A binder for this site on a gammaproteobacterial acylphosphatase faced a mixed chemical problem: a helix and its neighboring loops presented hydrophobic side chains, which are best shielded from water, among charged ones, which are costly to bury without a partner. The binder here was a nanobody (VHH). Every structure below was modelled, and each effect on binding came from a calculation on the interface, not from an experiment.

Target sequence: MIKHYRVTGRVQGVFFRGSTQVVARKLGLAGWVRNCEDGSVEALASGEQAALQNFERWLANGPEMAKVSDVNVQLLVPSDADFARLVEKLSRDFDIL

Starting nanobody: QVQLVEYGGGSVQAGGYLRLSCVASGSISDLDLMGWYRQAPGKERELVASILSDDNTDYADSVKGRFTISRDNAKNTVYLQMNSLKPEDTAVYYCAALSIDGGAKSYWGQGTQVTVSS

In silico complex, binder last:
Amino acid sequence: MIKHYRVTGRVQGVFFRGSTQVVARKLGLAGWVRNCEDGSVEALASGEQAALQNFERWLANGPEMAKVSDVNVQLLVPSDADFARLVEKLSRDFDIL
Amino acid sequence: QVQLVEYGGGSVQAGGYLRLSCVASGSISDLDLMGWYRQAPGKERELVASILSDDNTDYADSVKGRFTISRDNAKNTVYLQMNSLKPEDTAVYYCAALSIDGGAKSYWGQGTQVTVSS
């Protein structure tokens, strides 16, 4: 199962990408996280449904200095227009892009 | 439980360099990442660089190619090598650490002033 995330709020410059990587690795998730030019954080995560649910709960709060306003969640399927582009960077680990 | 102490701040002219160090003590085995933040007068604190326990690093776009973060695990110390300094780098620099298992707890040093004059 693969999910795509867009996280908004005060989420850049607060250890968000680094802490996301640590949490994702502890949950056994593969994927990536990056800062977007609009101030949001984008992530892709692949793994078991239970691990993804825990990951989403963590994203909603973030690290101590973060102030998360919204987490947009999309289940990613092969028929999605963005599928090939988003999974191209997917590895067996969880990377900061 | 975790104490962070910064060293190496000071004043330099533009184009100069400084090396900051941050010594960690206490319950440091639980730290998942360490890094440097800075805060200029009238601005919000921003991430400068971070390093994970596996030595993966991340940088703010404004410092890429000029600043280098590194770690000496034997000394429990994280360094920030700051080259080609600009007046816009003037700020208080804070060492910071994060423990995810400790409830996403952040630890902060007292800060060290860096002043870059033209």

Residues were numbered sequentially along each chain, not by an antibody scheme. In the starting model, the binder's Leu33, Tyr37, Leu47 and Ser50 gathered around the target's loop residue Phe15, while Ile100 in CDR3 lay along the target helix. Acidic binder residues paired with the target's Arg10, Arg17, Arg25 and Lys26. Each design was made from, and compared with, the best one so far, called the reference.

Ala104 to Arg, in the binder's CDR3, was predicted to leave binding about the same. Alanine had only grazed the target's Pro63 and Glu64, whereas arginine reached the backbone of Gly62 with a hydrogen bond. That bond may only have repaid the cost of ordering a long, flexible side chain. The starting nanobody remained the reference.

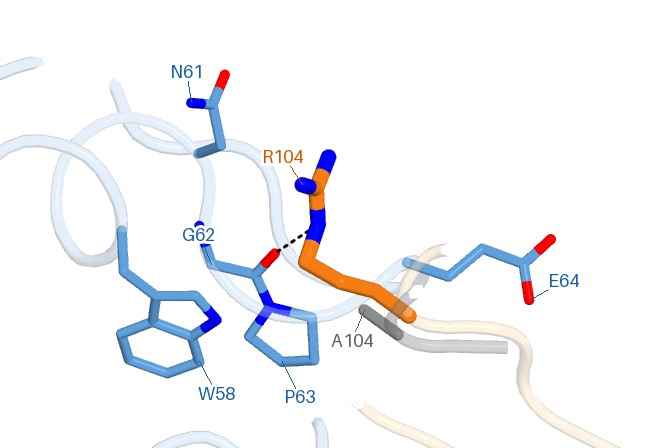
Ala104 to Arg beside the target's Trp58 and Asn61 to Glu64, with the old side chain gray, the new one orange and target residues blue. The close-ups each come from a single predicted structure, whose polar contacts are dashed; the description keeps to bonds found in a majority of the models.

Asn56 to Glu with Asp101 to Trp was predicted to weaken binding greatly. Asn56, in CDR2, had sat at the margin near the target's Gln21 and Arg25, and Asp101, in CDR3, had formed a salt bridge with its Lys26. The variant could not be placed reliably on the target. Trading a charge partner for a bulky ring was a plausible cause, but the substitutions were not separated, and both were dropped.

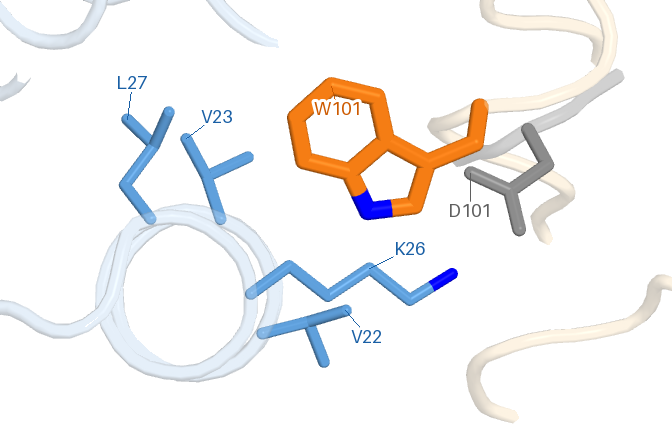
Asp101 to Trp near the target's Val22, Val23, Lys26 and Leu27.

Pairing Asp32 to Ser with Tyr59 to Asp was predicted to diminish binding. In CDR1, Asp32 had rested against the target's Val22 and shared its Lys26 with Asp101, while Tyr59 in CDR2 had only brushed the target's Arg17. The new complex was too uncertain to read. Serine could not supply the lost charge, though either substitution might have been responsible, and neither was kept.

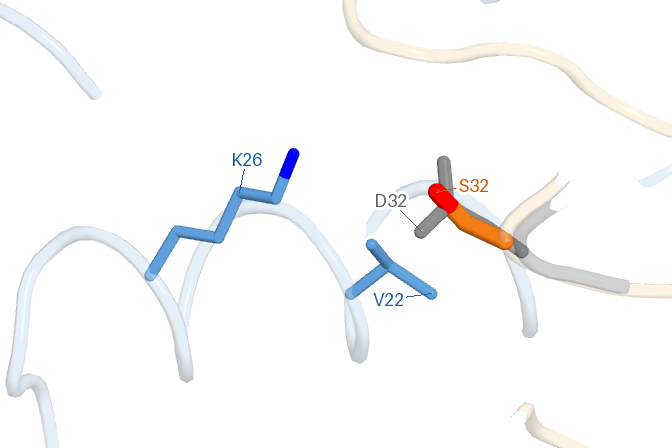
Asp32 to Ser with the target's Val22 and Lys26.

Leu33 to Ile together with Ser106 to Ile was predicted to strengthen binding. Ile33, in CDR1, retained leucine's contacts with the target's Phe15 and Gly18 and added Ser19. Ile106, in CDR3, gave up serine's side-chain hydrogen bond to the target's Glu64, but kept the backbone one and extended its packing to Met65. Fuller nonpolar contact seemed to outweigh the lost bond, although each substitution's share was unknown. This design became the reference.

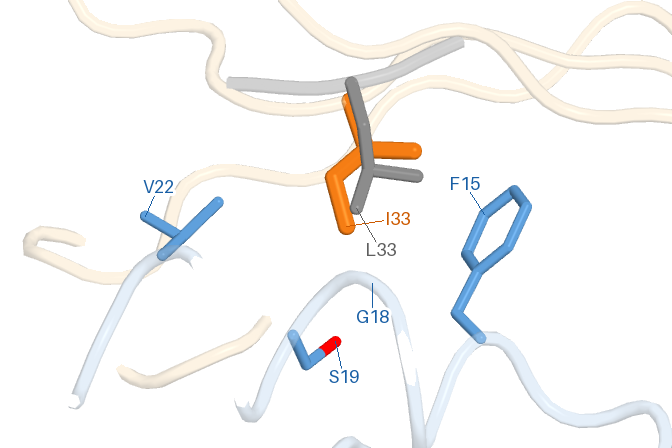
Leu33 to Ile among the target's Phe15, Gly18, Ser19 and Val22.

With Ala96 to Thr, predicted binding was essentially unchanged. Both residues, at the base of the binder's CDR3, touched the target's Phe15. The position apparently had room for a slightly larger side chain but gained nothing from it, so alanine stayed.

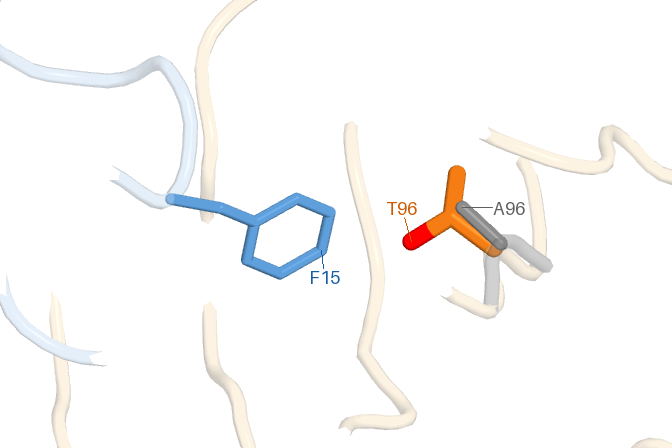
Ala96 to Thr next to the target's Phe15.

Leu98 to Tyr was predicted to weaken binding sharply. This CDR3 leucine had also lain against the target's Phe15, and with tyrosine no dependable binding arrangement emerged. A rigid ring with a polar tip may have been too much for the crowded space around the phenylalanine. Leucine was retained.

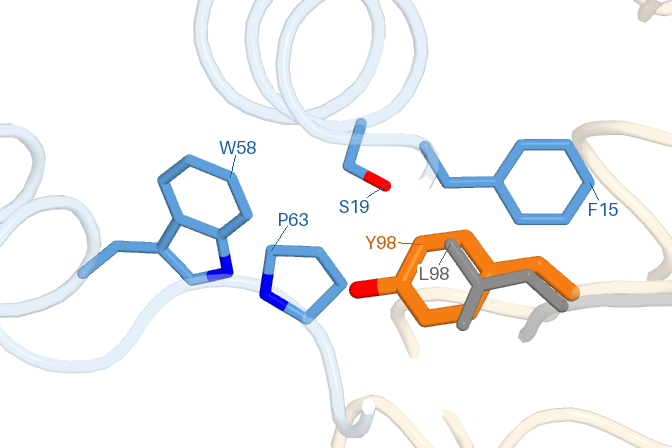
Leu98 to Tyr with the target's Phe15, Ser19, Trp58 and Pro63.

Asp58 to Tyr, in CDR2, was predicted to diminish binding. A salt bridge with the target's Arg17 gave way to packing against its Ile96, a strand residue. Elsewhere, the binder's Ile33 gained Val22 and Leu98 gained Ser19, but Leu47 lost Gly13, Ser50 lost Phe15, and Ile106 no longer leaned on Glu64. This suggested that accommodating the ring had shifted the binder off useful loop contacts. The reference stood.

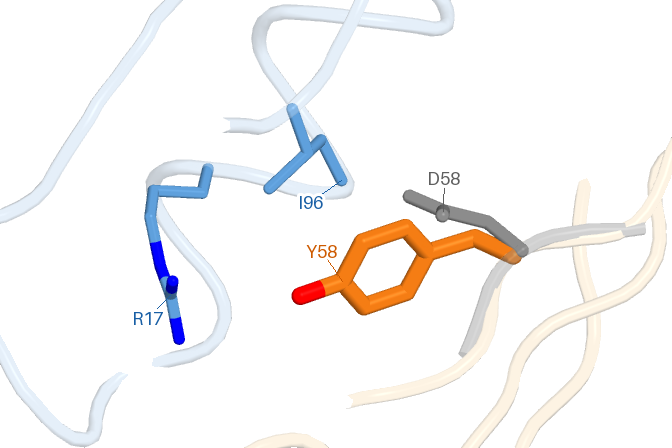
Asp58 to Tyr with the target's Arg17 and Ile96, the old binder superimposed on the new pose.

Combining Ile33 to Phe with Leu98 to Ile was predicted to diminish binding severely. Both original residues had bordered the target's Phe15, with Ile33 also meeting Gly18 and Ser19, and the variant yielded no trustworthy complex. Both replacements were hydrophobic, which pointed to shape as the difficulty, whether the larger ring or the relocated branch. Neither was carried forward.

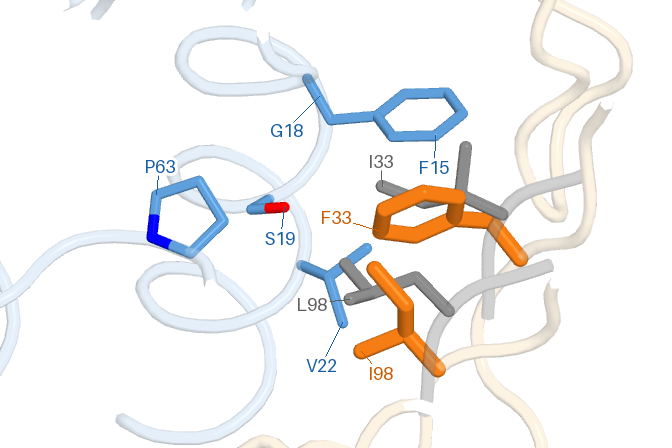
Ile33 to Phe and Leu98 to Ile around the target's Phe15, Gly18, Ser19, Val22 and Pro63.

Ile33 to Leu with Asn56 to Arg was predicted to weaken binding by a wide margin. Ile33 had spanned the target's Phe15, Gly18 and Ser19, while Asn56 had only skimmed Gln21, and the variant's position was left unresolved. Leucine had been accommodated in the starting design, so suspicion fell on placing arginine near the target's basic helix face, but this was not tested alone. Both were discarded.

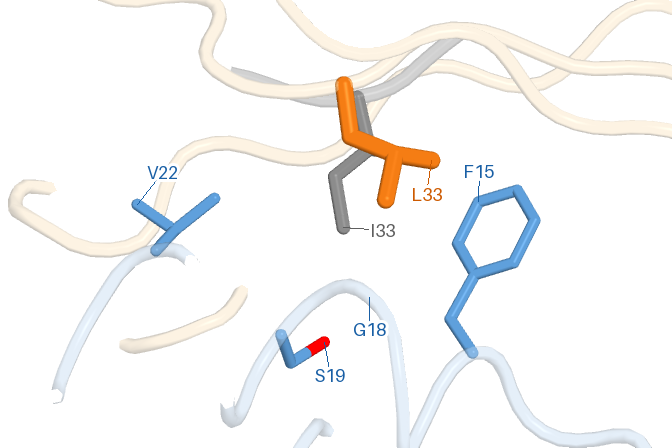
Ile33 to Leu facing the target's Phe15, Gly18, Ser19 and Val22.

For Asp101 to Met, the prediction was weaker binding. Methionine could not reproduce the salt bridge with the target's Lys26, and no convincing placement was found. Made alone, this substitution supported a need for the carboxylate, consistent with the earlier tryptophan design. Aspartate stayed.

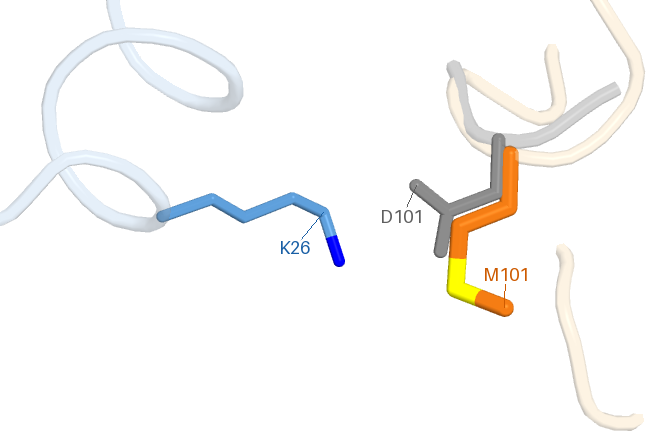
Asp101 to Met beside the target's Lys26.

Asp58 to Leu was predicted to boost binding. Like tyrosine, leucine exchanged the salt bridge with the target's Arg17 for contact with its Ile96, but it spared the loop contacts that tyrosine had disturbed. The binder's Leu98 gained Ser19, and Leu52 lost Gln21. A medium-sized aliphatic side chain apparently fitted this spot well enough to outweigh an ion pair. The design became the new reference.

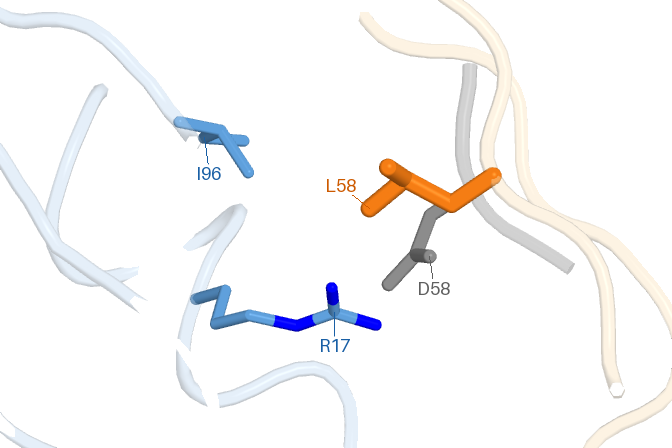
Asp58 to Leu with the target's Arg17 and Ile96.

Asp54 to Ser, also in CDR2, was predicted to weaken binding. Aspartate had formed a salt bridge with the target's Arg25, whereas serine made only glancing contact with Arg25 and Gln21, and the binder's Leu98 slipped away from Ser19. Here the charge was probably given up with nothing to replace it, and Asp54 was kept.

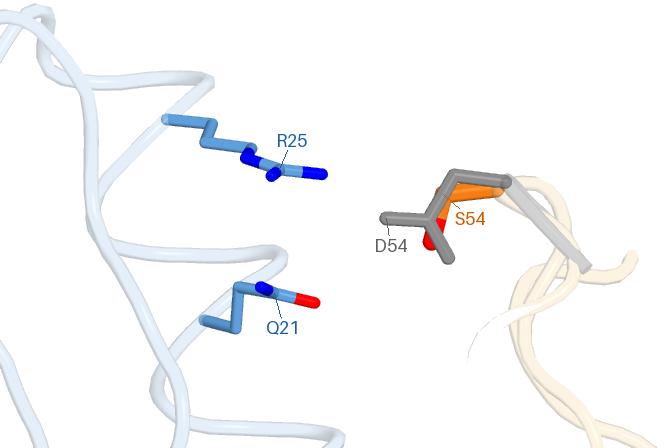
Asp54 to Ser near the target's Gln21 and Arg25.

A design with Asp32 to Leu and Leu58 to Ala was predicted to diminish binding greatly. In this reference, Asp32 had touched the target's Val22 without a salt bridge, and Leu58 had covered its Ile96. The variant's docking was too doubtful to interpret. Alanine was probably too short to reach Ile96, and leucine removed an acid near the target's Lys26, but the effects could not be disentangled. The reference was unchanged.

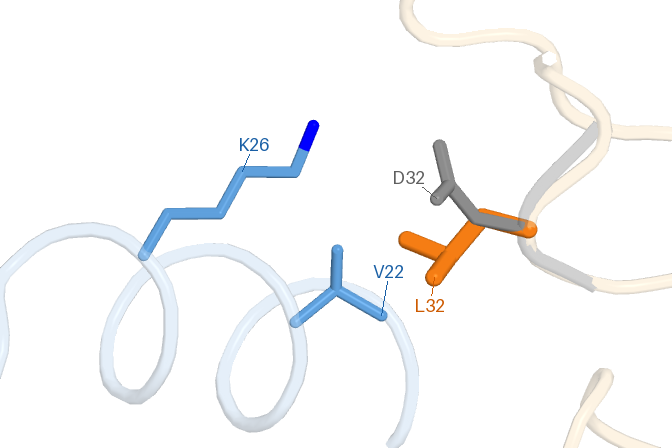
Asp32 to Leu with the target's Val22 and Lys26, the variant superimposed on the earlier design's pose.

Gly102 to Arg with Ala104 to Arg, both in CDR3, was predicted to strengthen binding. Arg104 kept the main-chain hydrogen bond that alanine had by then formed with the target's Glu64, lay against Trp58 and Pro63, and bonded to the backbone of Asn61, Gly62 and Pro63. Such a run of carbonyl oxygens suits a guanidinium group. The binder's Asp32 regained its salt bridge with Lys26, while Leu98 left Phe15 and Ser19.

Position 102 had no persistent target contact as either residue. Yet Arg104 alone had been neutral in the starting nanobody, so the gain may have depended on Arg102 reshaping the loop or on the substitutions accepted in between. Both arginines entered the reference.

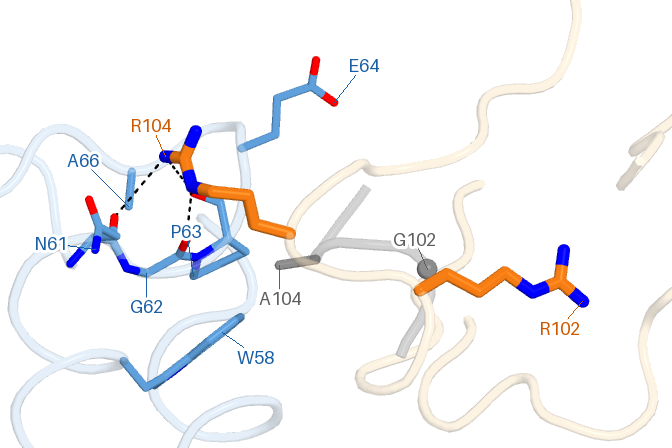
Gly102 to Arg and Ala104 to Arg with the target's Trp58, Asn61 to Glu64 and Ala66.

Asn56 to Ile with Leu58 to Asp was predicted to weaken binding. Position 56 stayed peripheral, grazing the target's Gln21 and Arg25 instead of Gln21 and Ile96. Asp58 recovered the salt bridge with Arg17 at the expense of packing on Ile96. The result agreed with the earlier preference for leucine, though Ile56 may have contributed, and neither was adopted.

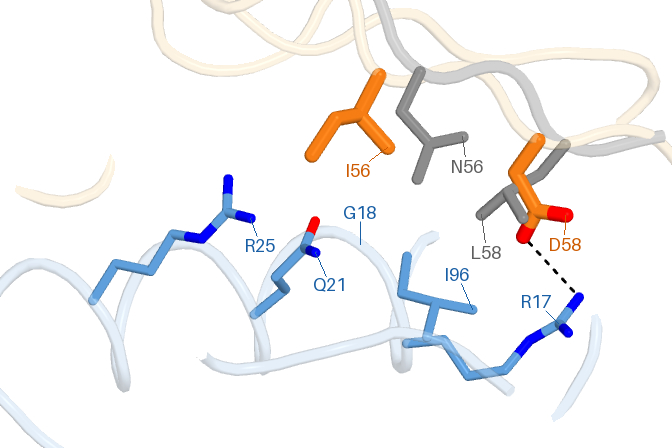
Asn56 to Ile and Leu58 to Asp with the target's Arg17, Gly18, Gln21, Arg25 and Ile96.

Asp54 to Ser combined with Leu58 to Asp was predicted to diminish binding. Ser54 held the target's Arg25 by a hydrogen bond in place of a salt bridge, Asp58 again exchanged Ile96 for Arg17, and the binder's Arg104 added contact with Gly62. Each substitution went against a preference already seen singly, so both probably mattered. The reference was retained.

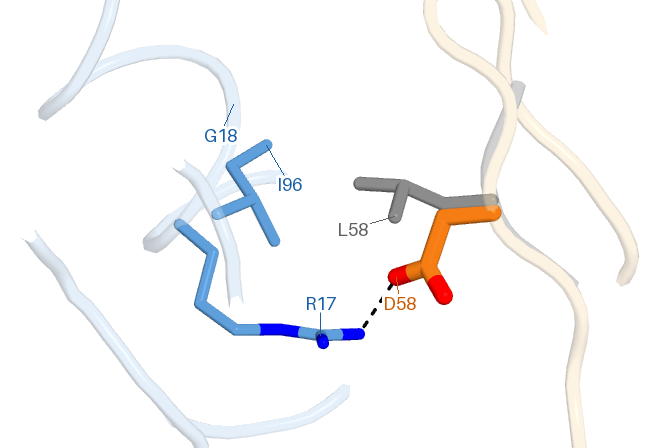
Leu58 to Asp with the target's Arg17, Gly18 and Ile96.

The best design overall carried Leu33 to Ile, Asp58 to Leu, Gly102 to Arg, Ala104 to Arg and Ser106 to Ile. It was predicted to bind far more strongly than the starting nanobody, with a confidently modelled interface.

Final nanobody: QVQLVEYGGGSVQAGGYLRLSCVASGSISDLDIMGWYRQAPGKERELVASILSDDNTLYADSVKGRFTISRDNAKNTVYLQMNSLKPEDTAVYYCAALSIDRGRKIYWGQGTQVTVSS

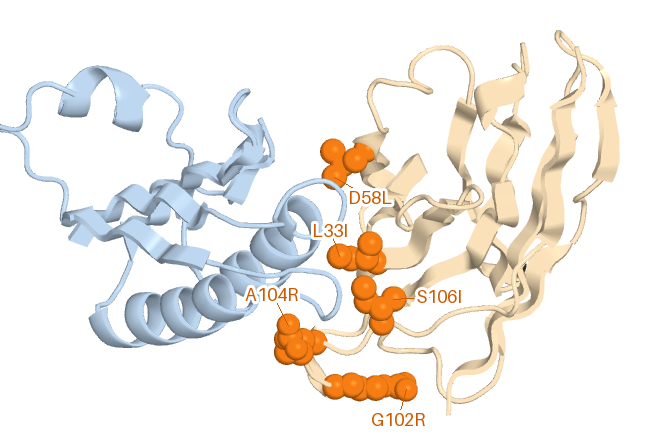
The final complex, with the target pale blue, the binder pale orange and side chains that differ from the start as orange spheres.

The predictions favored a snug, largely hydrophobic cradle for the target's Phe15, built from the binder's Ile33, Tyr37, Leu47, Ser50, Ala96 and Ile106, with Ile100 along the helix and Trp108 against the target's Met65. Around it, they favored acids at binder positions 54 and 101, facing the target's Arg25 and Lys26, and more tentatively at 32; the binder's Glu44 paired with Arg10 but was never varied. Position 58 did best with leucine against the target's Ile96, and Arg104, accompanied by Arg102, suited the backbone of the target's Asn61 to Pro63. The changes to avoid, by these predictions, were removing the acids that faced the helix and introducing aromatic bulk at binder positions 58, 98 and possibly 33.